# Mutating a minibinder against a clostridial FCD domain-containing protein

Target, an FCD domain-containing protein from Clostridia: MCERAEDKDLEILNNIVDEMSMAVANKDYSTHVSLQKKWTESIIFAKNNILKDKLTSLNEHLARLRKISLANPEQNLEAYDEIVLTLSAILERNPAKAENLARQHVANAKRRYYNYINVE

Starting binder: MKDKKDESNEEFLLNVVKMIYKKVEEIEKDDEDDPLSDDEKDLRIFDLVFDIIAKYRKKTKDDELKFLITLIPWYLFFDDFEDDDQ

Predicted starting complex, target first:
């Protein structure tokens, strides 16, 4: 995807991030989360319907788990900023940078989840 | 022009997703025999997913594929929590 995306695919990613900026500005956290899923789907699936079906099925299977919430304004802004940085790396056609930024985001989200379940 | 690398990456990602699904089902089967609290089950599944992701990331040196693998937990664990019971 990152090395091989067509300009129209990159435009789709840009448009999704533009919508995210509006959702964040309006404190519309549900829309922001939905747009994050749309954004990651656009990158992962790469027009592969078998992969799409299986990952979507897994996501629905796990939907009953407590998940990391972005309703907290600070966490919502952090996630948006991390997506903007990751999008910049994708636009640069730099998969090593994109991977590093995505890994940092996931590590931060993992830390926030552990803090959530261990808070008393 | 369809590329062999794209097909290989997609197959690799599908294998990661299938492994996650399989291991989650194993936890759920164990839970039937000796039920865990919701928090304990969530933690086991959460840890399992990240362990699988880390393992599969080590199986490749391709930064594009590592990026795609890393997006899996990003996709799975962010949900729109704004529910109807507010």

Every structure and binding outcome here is a computational prediction, and none has been measured.

## Step 1

Q: With E10K/F67A/F81G in the binder, is predicted binding tightened or loosened?

A: Greatly loosened, so the starting design remains the reference, our best so far. The variant cannot be placed reliably on the target. Binder F67 normally sits among target T86, I90, A98, E99 and A102, and alanine probably leaves that largely nonpolar pocket empty.

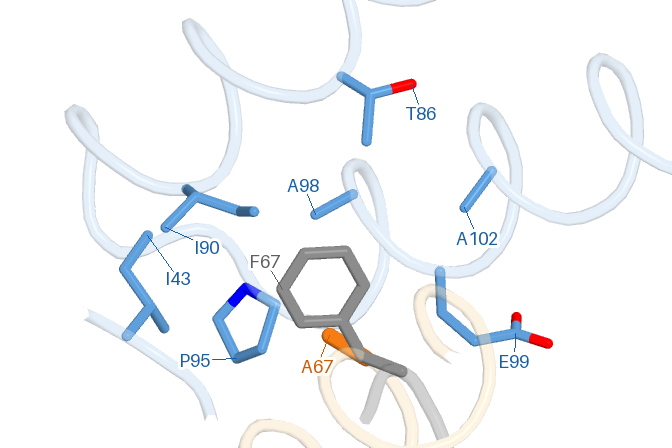
F67A near target T86, I90 and A102, with the old side chain gray, the new one orange and target residues blue. Each close-up shows one of several predicted models, with close polar atoms joined by dashes; the text goes by what most predictions agree on, which may be fewer bonds.

## Step 2

Q: What's the verdict on D63M/K66T/F67Y/F77M?

A: Unfavourable, with much weaker predicted binding, and the reference stands. All four mutations lie in binder helix 3. Y67 still occupies its pocket, but M77 trades a backbone hydrogen bond with target I68 for contact with target A109. These modest shifts don't clearly explain so large a loss.

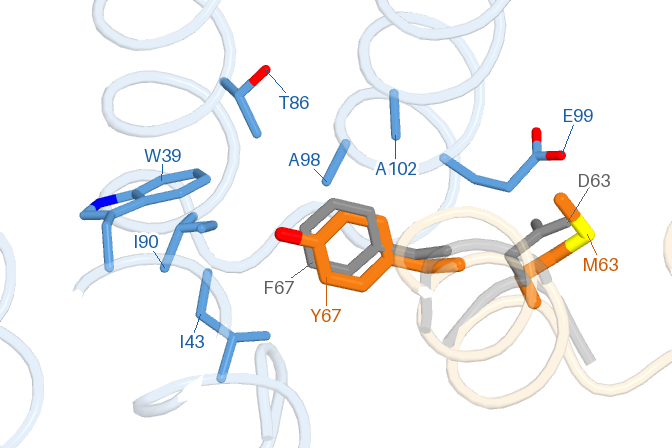
F67Y and D63M, with target I43, T86, A98 and E99.

## Step 3

Q: Pick the word for the L13Y/F46Y/Y75L variant's predicted binding: stronger or weaker?

A: Weaker, so it is dropped. Binder Y13 and Y46 still meet the target. Binder Y75, however, spans target K37, T40, E41, L55 and N59 and hydrogen-bonds to E41, whereas leucine reaches only target T40 and I44. Losing a broad ring with a polar tip plausibly hurts on this mixed surface.

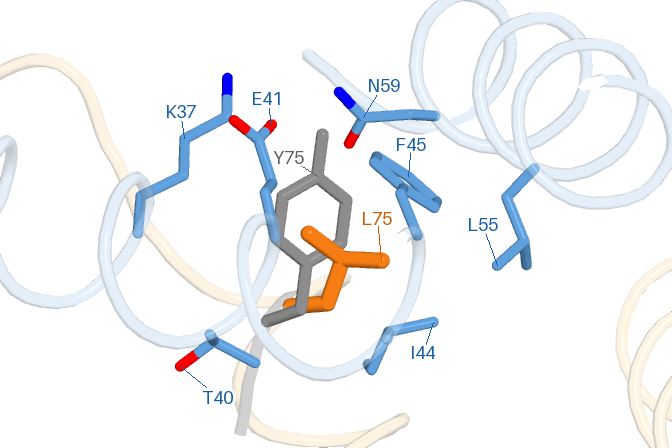
Y75L among target K37, T40, E41 and I44.

## Step 4

Q: Does D39T/T70F/F77I tighten or loosen modelled binding?

A: Seemingly neither, and we keep the reference. Binder F70 stays against target A102 and R103 and adds E99, while binder T39 reaches target I117. The backbone hydrogen bond from binder position 77 to target I68 disappears, suggesting that it is dispensable.

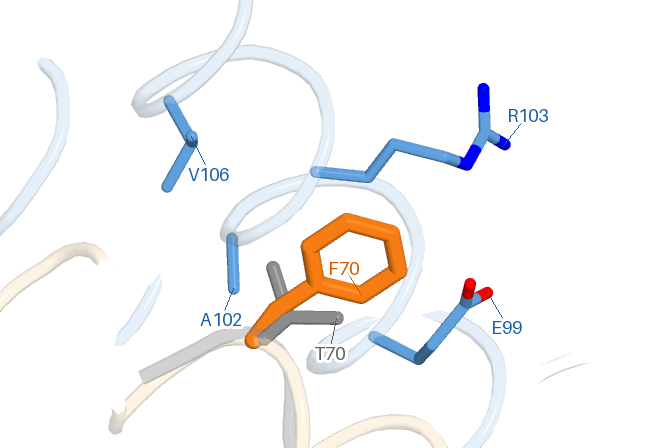
T70F beside target E99, A102, R103 and V106.

## Step 5

Q: What's the verdict on D6A/L68A/D79N/D80K?

A: Neutral. Predicted binding is about unchanged, and nothing is adopted. The binder's new alanines give up a salt bridge to target R4 and contact with target I43, while its loop residue K80 finds target A63. Either the lost interactions matter little or the changes offset one another.

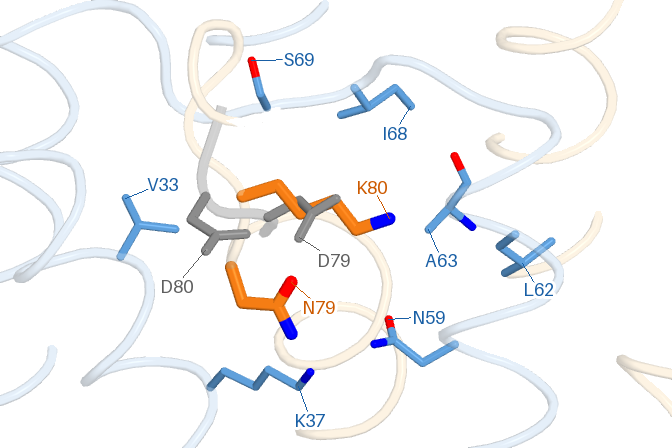
D80K and D79N, with target V33, K37 and A63.

## Step 6

Q: Stronger or weaker: which describes the expected binding of M1S/F78E/E82A?

A: Stronger, and this becomes the reference. In the binder's tail, F78 lies against target I68, L70, H105 and A109. Glutamate moves to target Q36 and K37, hydrogen-bonding to the K37 backbone. That polar pairing may explain the gain, since binder S1 and A82 hardly engage the target, but it isn't tested alone.

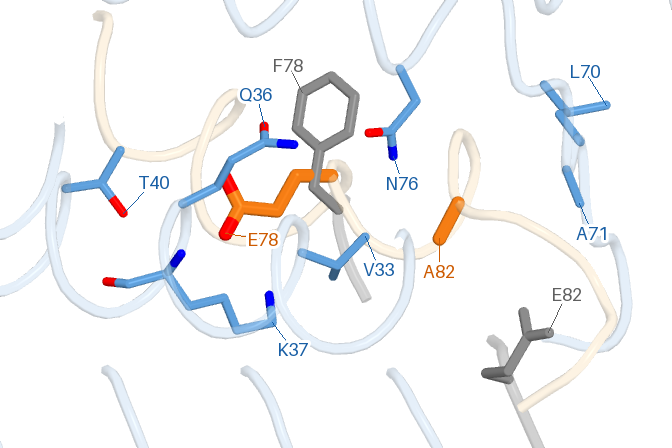
F78E and E82A, with target V33, Q36, K37 and L70.

## Step 7

Q: With F50Y/L68F/L71Q/Y75R, is computed binding tightened or loosened?

A: Sharply loosened, with no dependable bound arrangement, so we discard it. In the reference, binder L71 rests on target I43 and I44, and binder Y75 lies by target K37. Glutamine may suit the isoleucines poorly, and arginine may be repelled by the lysine.

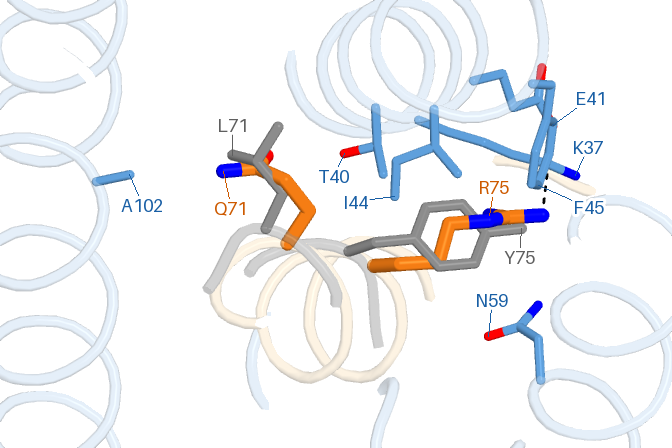
Y75R and L71Q, with target K37, T40, E41 and I44.

## Step 8

Q: How should we judge D6S/D42G/I52T/W74Y?

A: Unfavourably: predicted binding is weaker, and the reference holds. Glycine strips binder position 42 of its salt bridge to target R66 and hydrogen bond to target Y113. Binder Y74 hydrogen-bonds to target Q36 but leaves I83 and A102, perhaps because its ring is smaller. Binder S6 also lets go of target R4, so several losses could contribute.

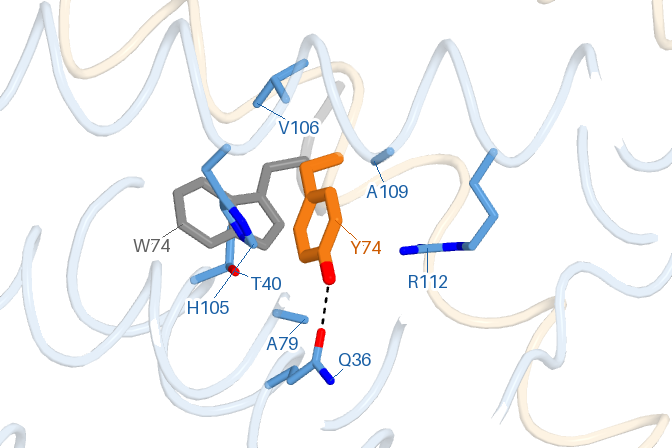
W74Y near target Q36, H105 and A109.

## Step 9

Q: Is K41E/D42W/L71D/F81I predicted to be a stronger or a weaker binder?

A: Far weaker, and it is set aside. Binder D71 loses target I43 and puts a charge against the nonpolar I44, which is probably costly because a carboxylate prefers water. New contacts from binder W42 to target L62 and L65, and from binder I81 to target R66, I68 and S69, don't rescue the variant.

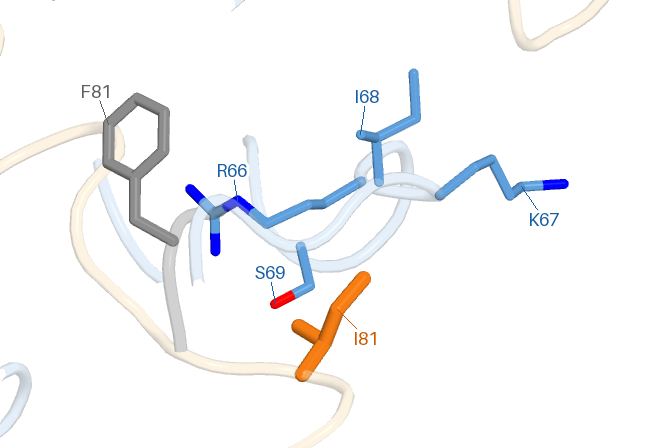
F81I near target R66, I68 and S69, with the old binder overlaid on the new pose.

## Step 10

Q: Does I20Q/K66R/F67L tighten or loosen the predicted hold on the target?

A: It loosens it, by the look of it, so the reference stays. Binder L67 retains target I90, A98 and E99 but loses C2, I43, T86 and A102, suggesting that leucine underfills the pocket. The binder's polar Q20 only grazes target L58, while its R66 preserves the contact with target E99.

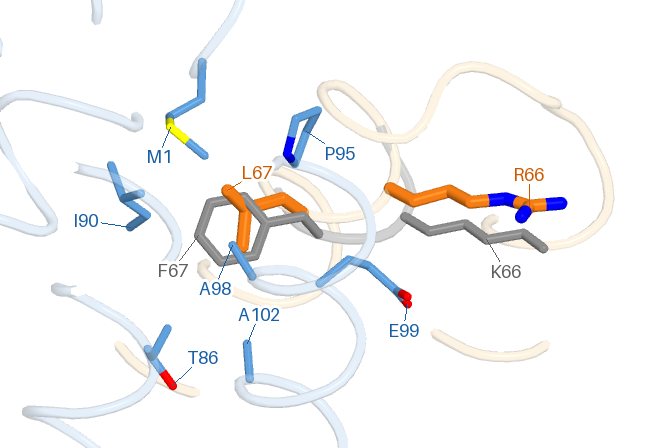
F67L and K66R, with target T86, I90, A98 and E99.

## Step 11

Q: What's the verdict on N9H/L13N/L43K/L71R?

A: Very unfavourable, with far weaker computed binding, and none of it is kept. Binder R71 hydrogen-bonds to target T40 and H105 but loses I43. Glutamine, aspartate and arginine here have each accompanied a large loss, which suggests a need for a hydrophobic side chain. Binder K43 also withdraws from target Y114 and I117, and may share the blame.

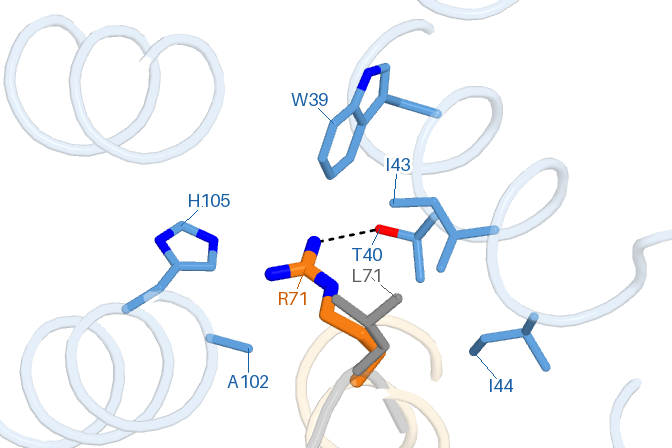
L71R among target T40, I43, I44 and H105.

## Step 12

Q: Pick the word for modelled binding with E10K/Y21M/E28M: stronger or weaker?

A: Neither; about equal, leaving the reference in place. These mutations in binder helix 1 remove hydrogen bonds to target N48, S57 and H61, yet the methionines still lie against target L58 and L65. Covering those leucines may matter more than the polar bonds.

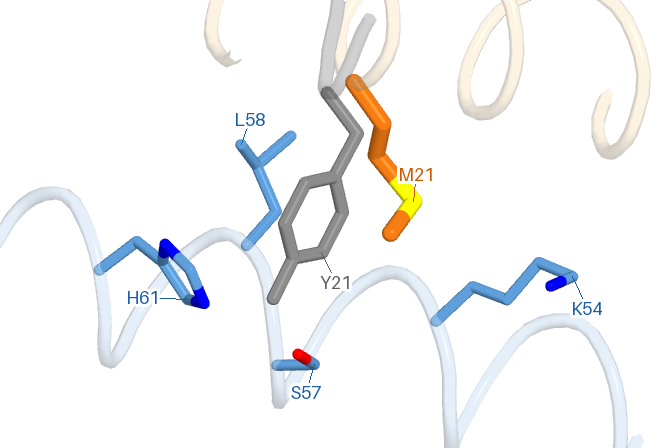
Y21M beside target K54, S57, L58 and H61.

## Step 13

Q: With L14V/L43V/F50L/T70Y, is binding tightened or loosened?

A: Tightened, the prediction says, and all four enter the reference. The binder's smaller V14, V43 and L50 remain hydrophobic and still meet target L51, Y114 and V106, respectively. Binder Y70 touches target A102, R103 and V106 as threonine does, perhaps covering them more fully. Binder K2 and E10 also find new hydrogen bonds around target N48, so the contacts single out no one cause.

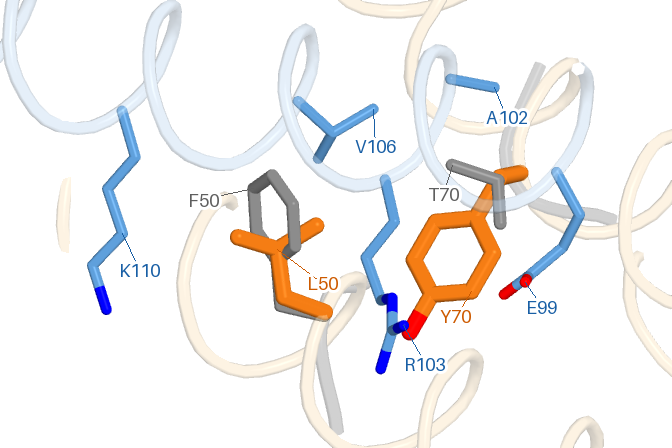
T70Y and F50L, with target A102, R103, V106 and K110.

## Step 14

Q: What do we make of K2F/D3L/K66R?

A: Neutral. Expected binding is much the same, so the reference remains. At the binder's N terminus, hydrogen bonds to target K47 and N48 and a salt bridge to target R4 give way to contacts with target M1, I43 and A46, among others. The trade appears even. Binder R66 again meets target E99 and seems tolerated.

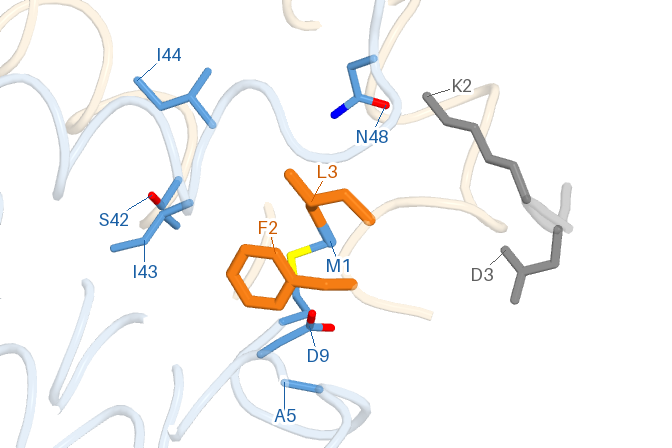
K2F and D3L near target M1, A5, I43 and N48, with the old binder overlaid on the new pose.

## Step 15

Q: Stronger or weaker: what is predicted for binding with K41E/D63A/F81G?

A: Stronger, making this the reference. The mutated binder residues do little directly: A63 touches target P95, while E41 and G81 only skim the surface. Binder D42, though, gains hydrogen bonds to the backbone of target K67 and I68. Reversing the neighbouring charge may help helix 2 settle against this basic loop, although K41E also appears in step 9's loss, with different companions.

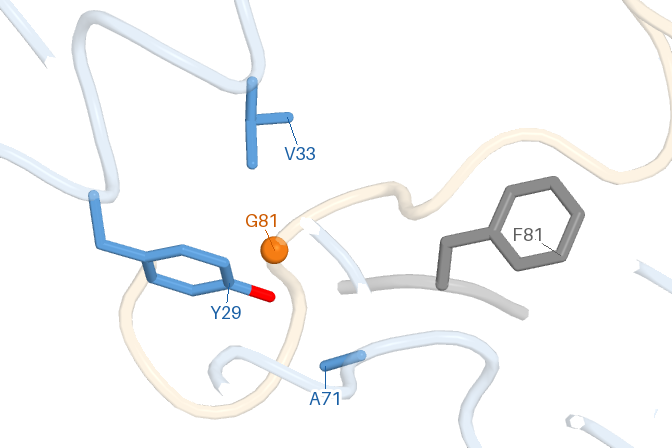
F81G near target Y29, V33 and A71, with the old binder overlaid on the new pose.

## Step 16

Q: Does D38V/F67Y/E78Q/A82V tighten or loosen computed binding?

A: Seemingly neither, and it is not carried forward. Binder Y67 keeps a ring against target I43, I90 and A98, so tyrosine alone is unlikely to explain step 2. Binder Q78 loses the salt bridge to target K37 but hydrogen-bonds to target Q36 and T40, hinting that polarity suffices there.

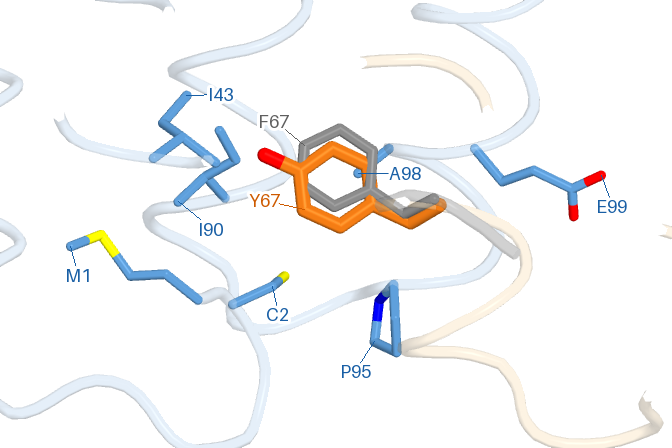
F67Y among target C2, I43, I90, A98 and E99.

## Step 17

Q: What's the verdict on I45K/W74Y/F77I?

A: Unfavourable, with much weaker predicted binding, so we stay with the reference. Binder Y74 again hydrogen-bonds to target Q36, abandoning W39, I83, T86 and A102 and the hydrogen bond to H105. Binder K45 sets a charged side chain against target L65. With F77I apparently tolerated in step 4, these two are the likelier causes.

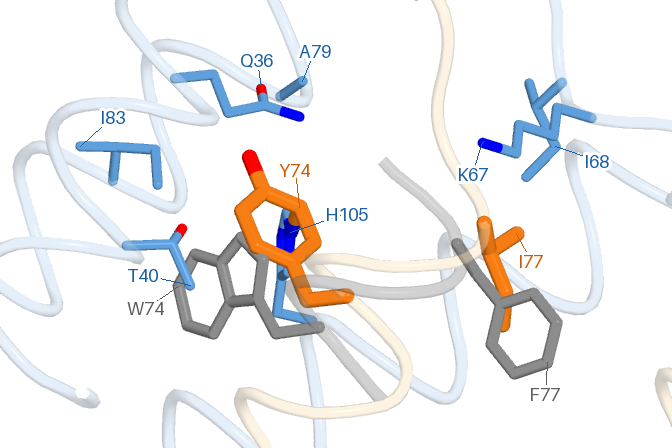
W74Y and F77I, with target Q36, I68, I83 and H105.

## Step 18

Q: Pick the word for the Y21T/K66R/D79V variant's expected binding: stronger or weaker?

A: Weaker, and it is dropped. Binder V79 finds nonpolar neighbours in target V33 and L70 but cannot reproduce aspartate's hydrogen bonds to target Y29 and the N72 backbone. Binder T21 loses target H61 and scarcely reaches L58, which the longer methionine covers in step 12. Either loss could matter.

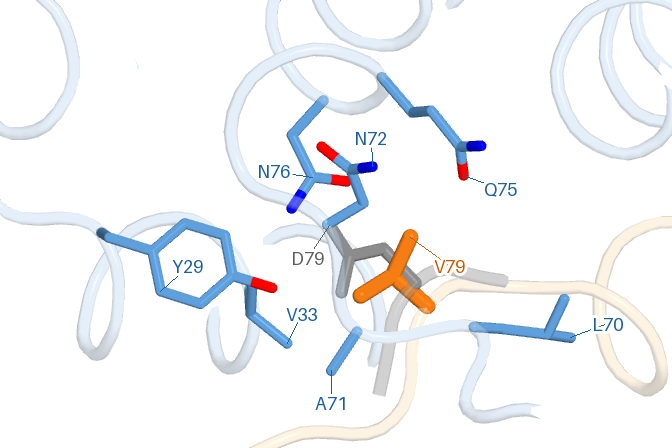
D79V near target Y29, V33, L70, A71 and N72.

## Step 19

Q: With E10W/I20Y/D42N/F46G, is modelled binding tightened or loosened?

A: Greatly loosened, and the reference is retained. Binder W10 forfeits hydrogen bonds to the backbone of target N49, I50 and L51, while binder G46 has no ring to lay against target K110 and Y113. Glycine may also destabilise helix 2. Binder Y20 only brushes target L58, whereas binder N42 keeps most of its contacts and looks the mildest change.

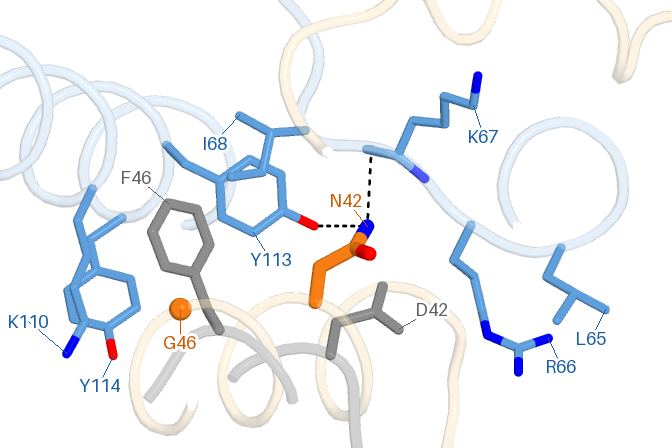
D42N and F46G, with target R66, K67, K110 and Y113.

## The overall best design

The best design carries M1S/F78E/E82A, L14V/L43V/F50L/T70Y and K41E/D63A/F81G. It is predicted to bind far better than the starting binder, with a confidently modelled interface.

Final sequence: SKDKKDESNEEFLVNVVKMIYKKVEEIEKDDEDDPLSDDEEDVRIFDLVLDIIAKYRKKTKDAELKFLIYLIPWYLFEDDGADDDQ

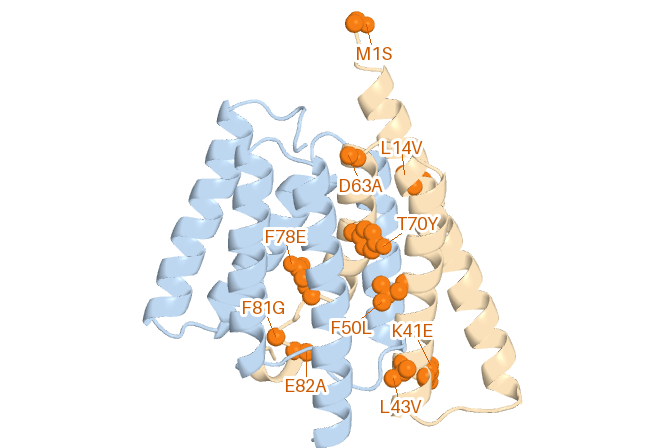
The whole final complex, with the target pale blue, the binder pale orange and side chains that differ from the start as orange spheres.

## What this target wants

Because the mutations come in groups, each preference is an inference. The predictions favour a hydrophobic core on binder helix 3: phenylalanine, or possibly tyrosine, at 67 near target I90; leucine at 71 against target I43 and I44; tryptophan at 74 by target I83 and H105; and tyrosine at 75 across target K37, T40 and E41.

Around that core, they favour nonpolar coverage of target L58 and L65 by binder positions 20, 21 and 45, and a ring at binder 46 against target K110 and Y113. Binder position 70 has room for an aromatic, while 14, 43 and 50 accept smaller hydrophobic residues. Hydrogen-bonding side chains, acidic in the best design, suit binder 42 beside target K67 and Y113, binder 78 beside target K37 and T40, and binder 79 beside target Y29.

On the binder, the predictions argue against shrinking the rings at 46, 67, 74 or 75, placing polar or charged residues at 20, 45 and especially 71, and removing the hydrogen-bonding groups at 42 and 79.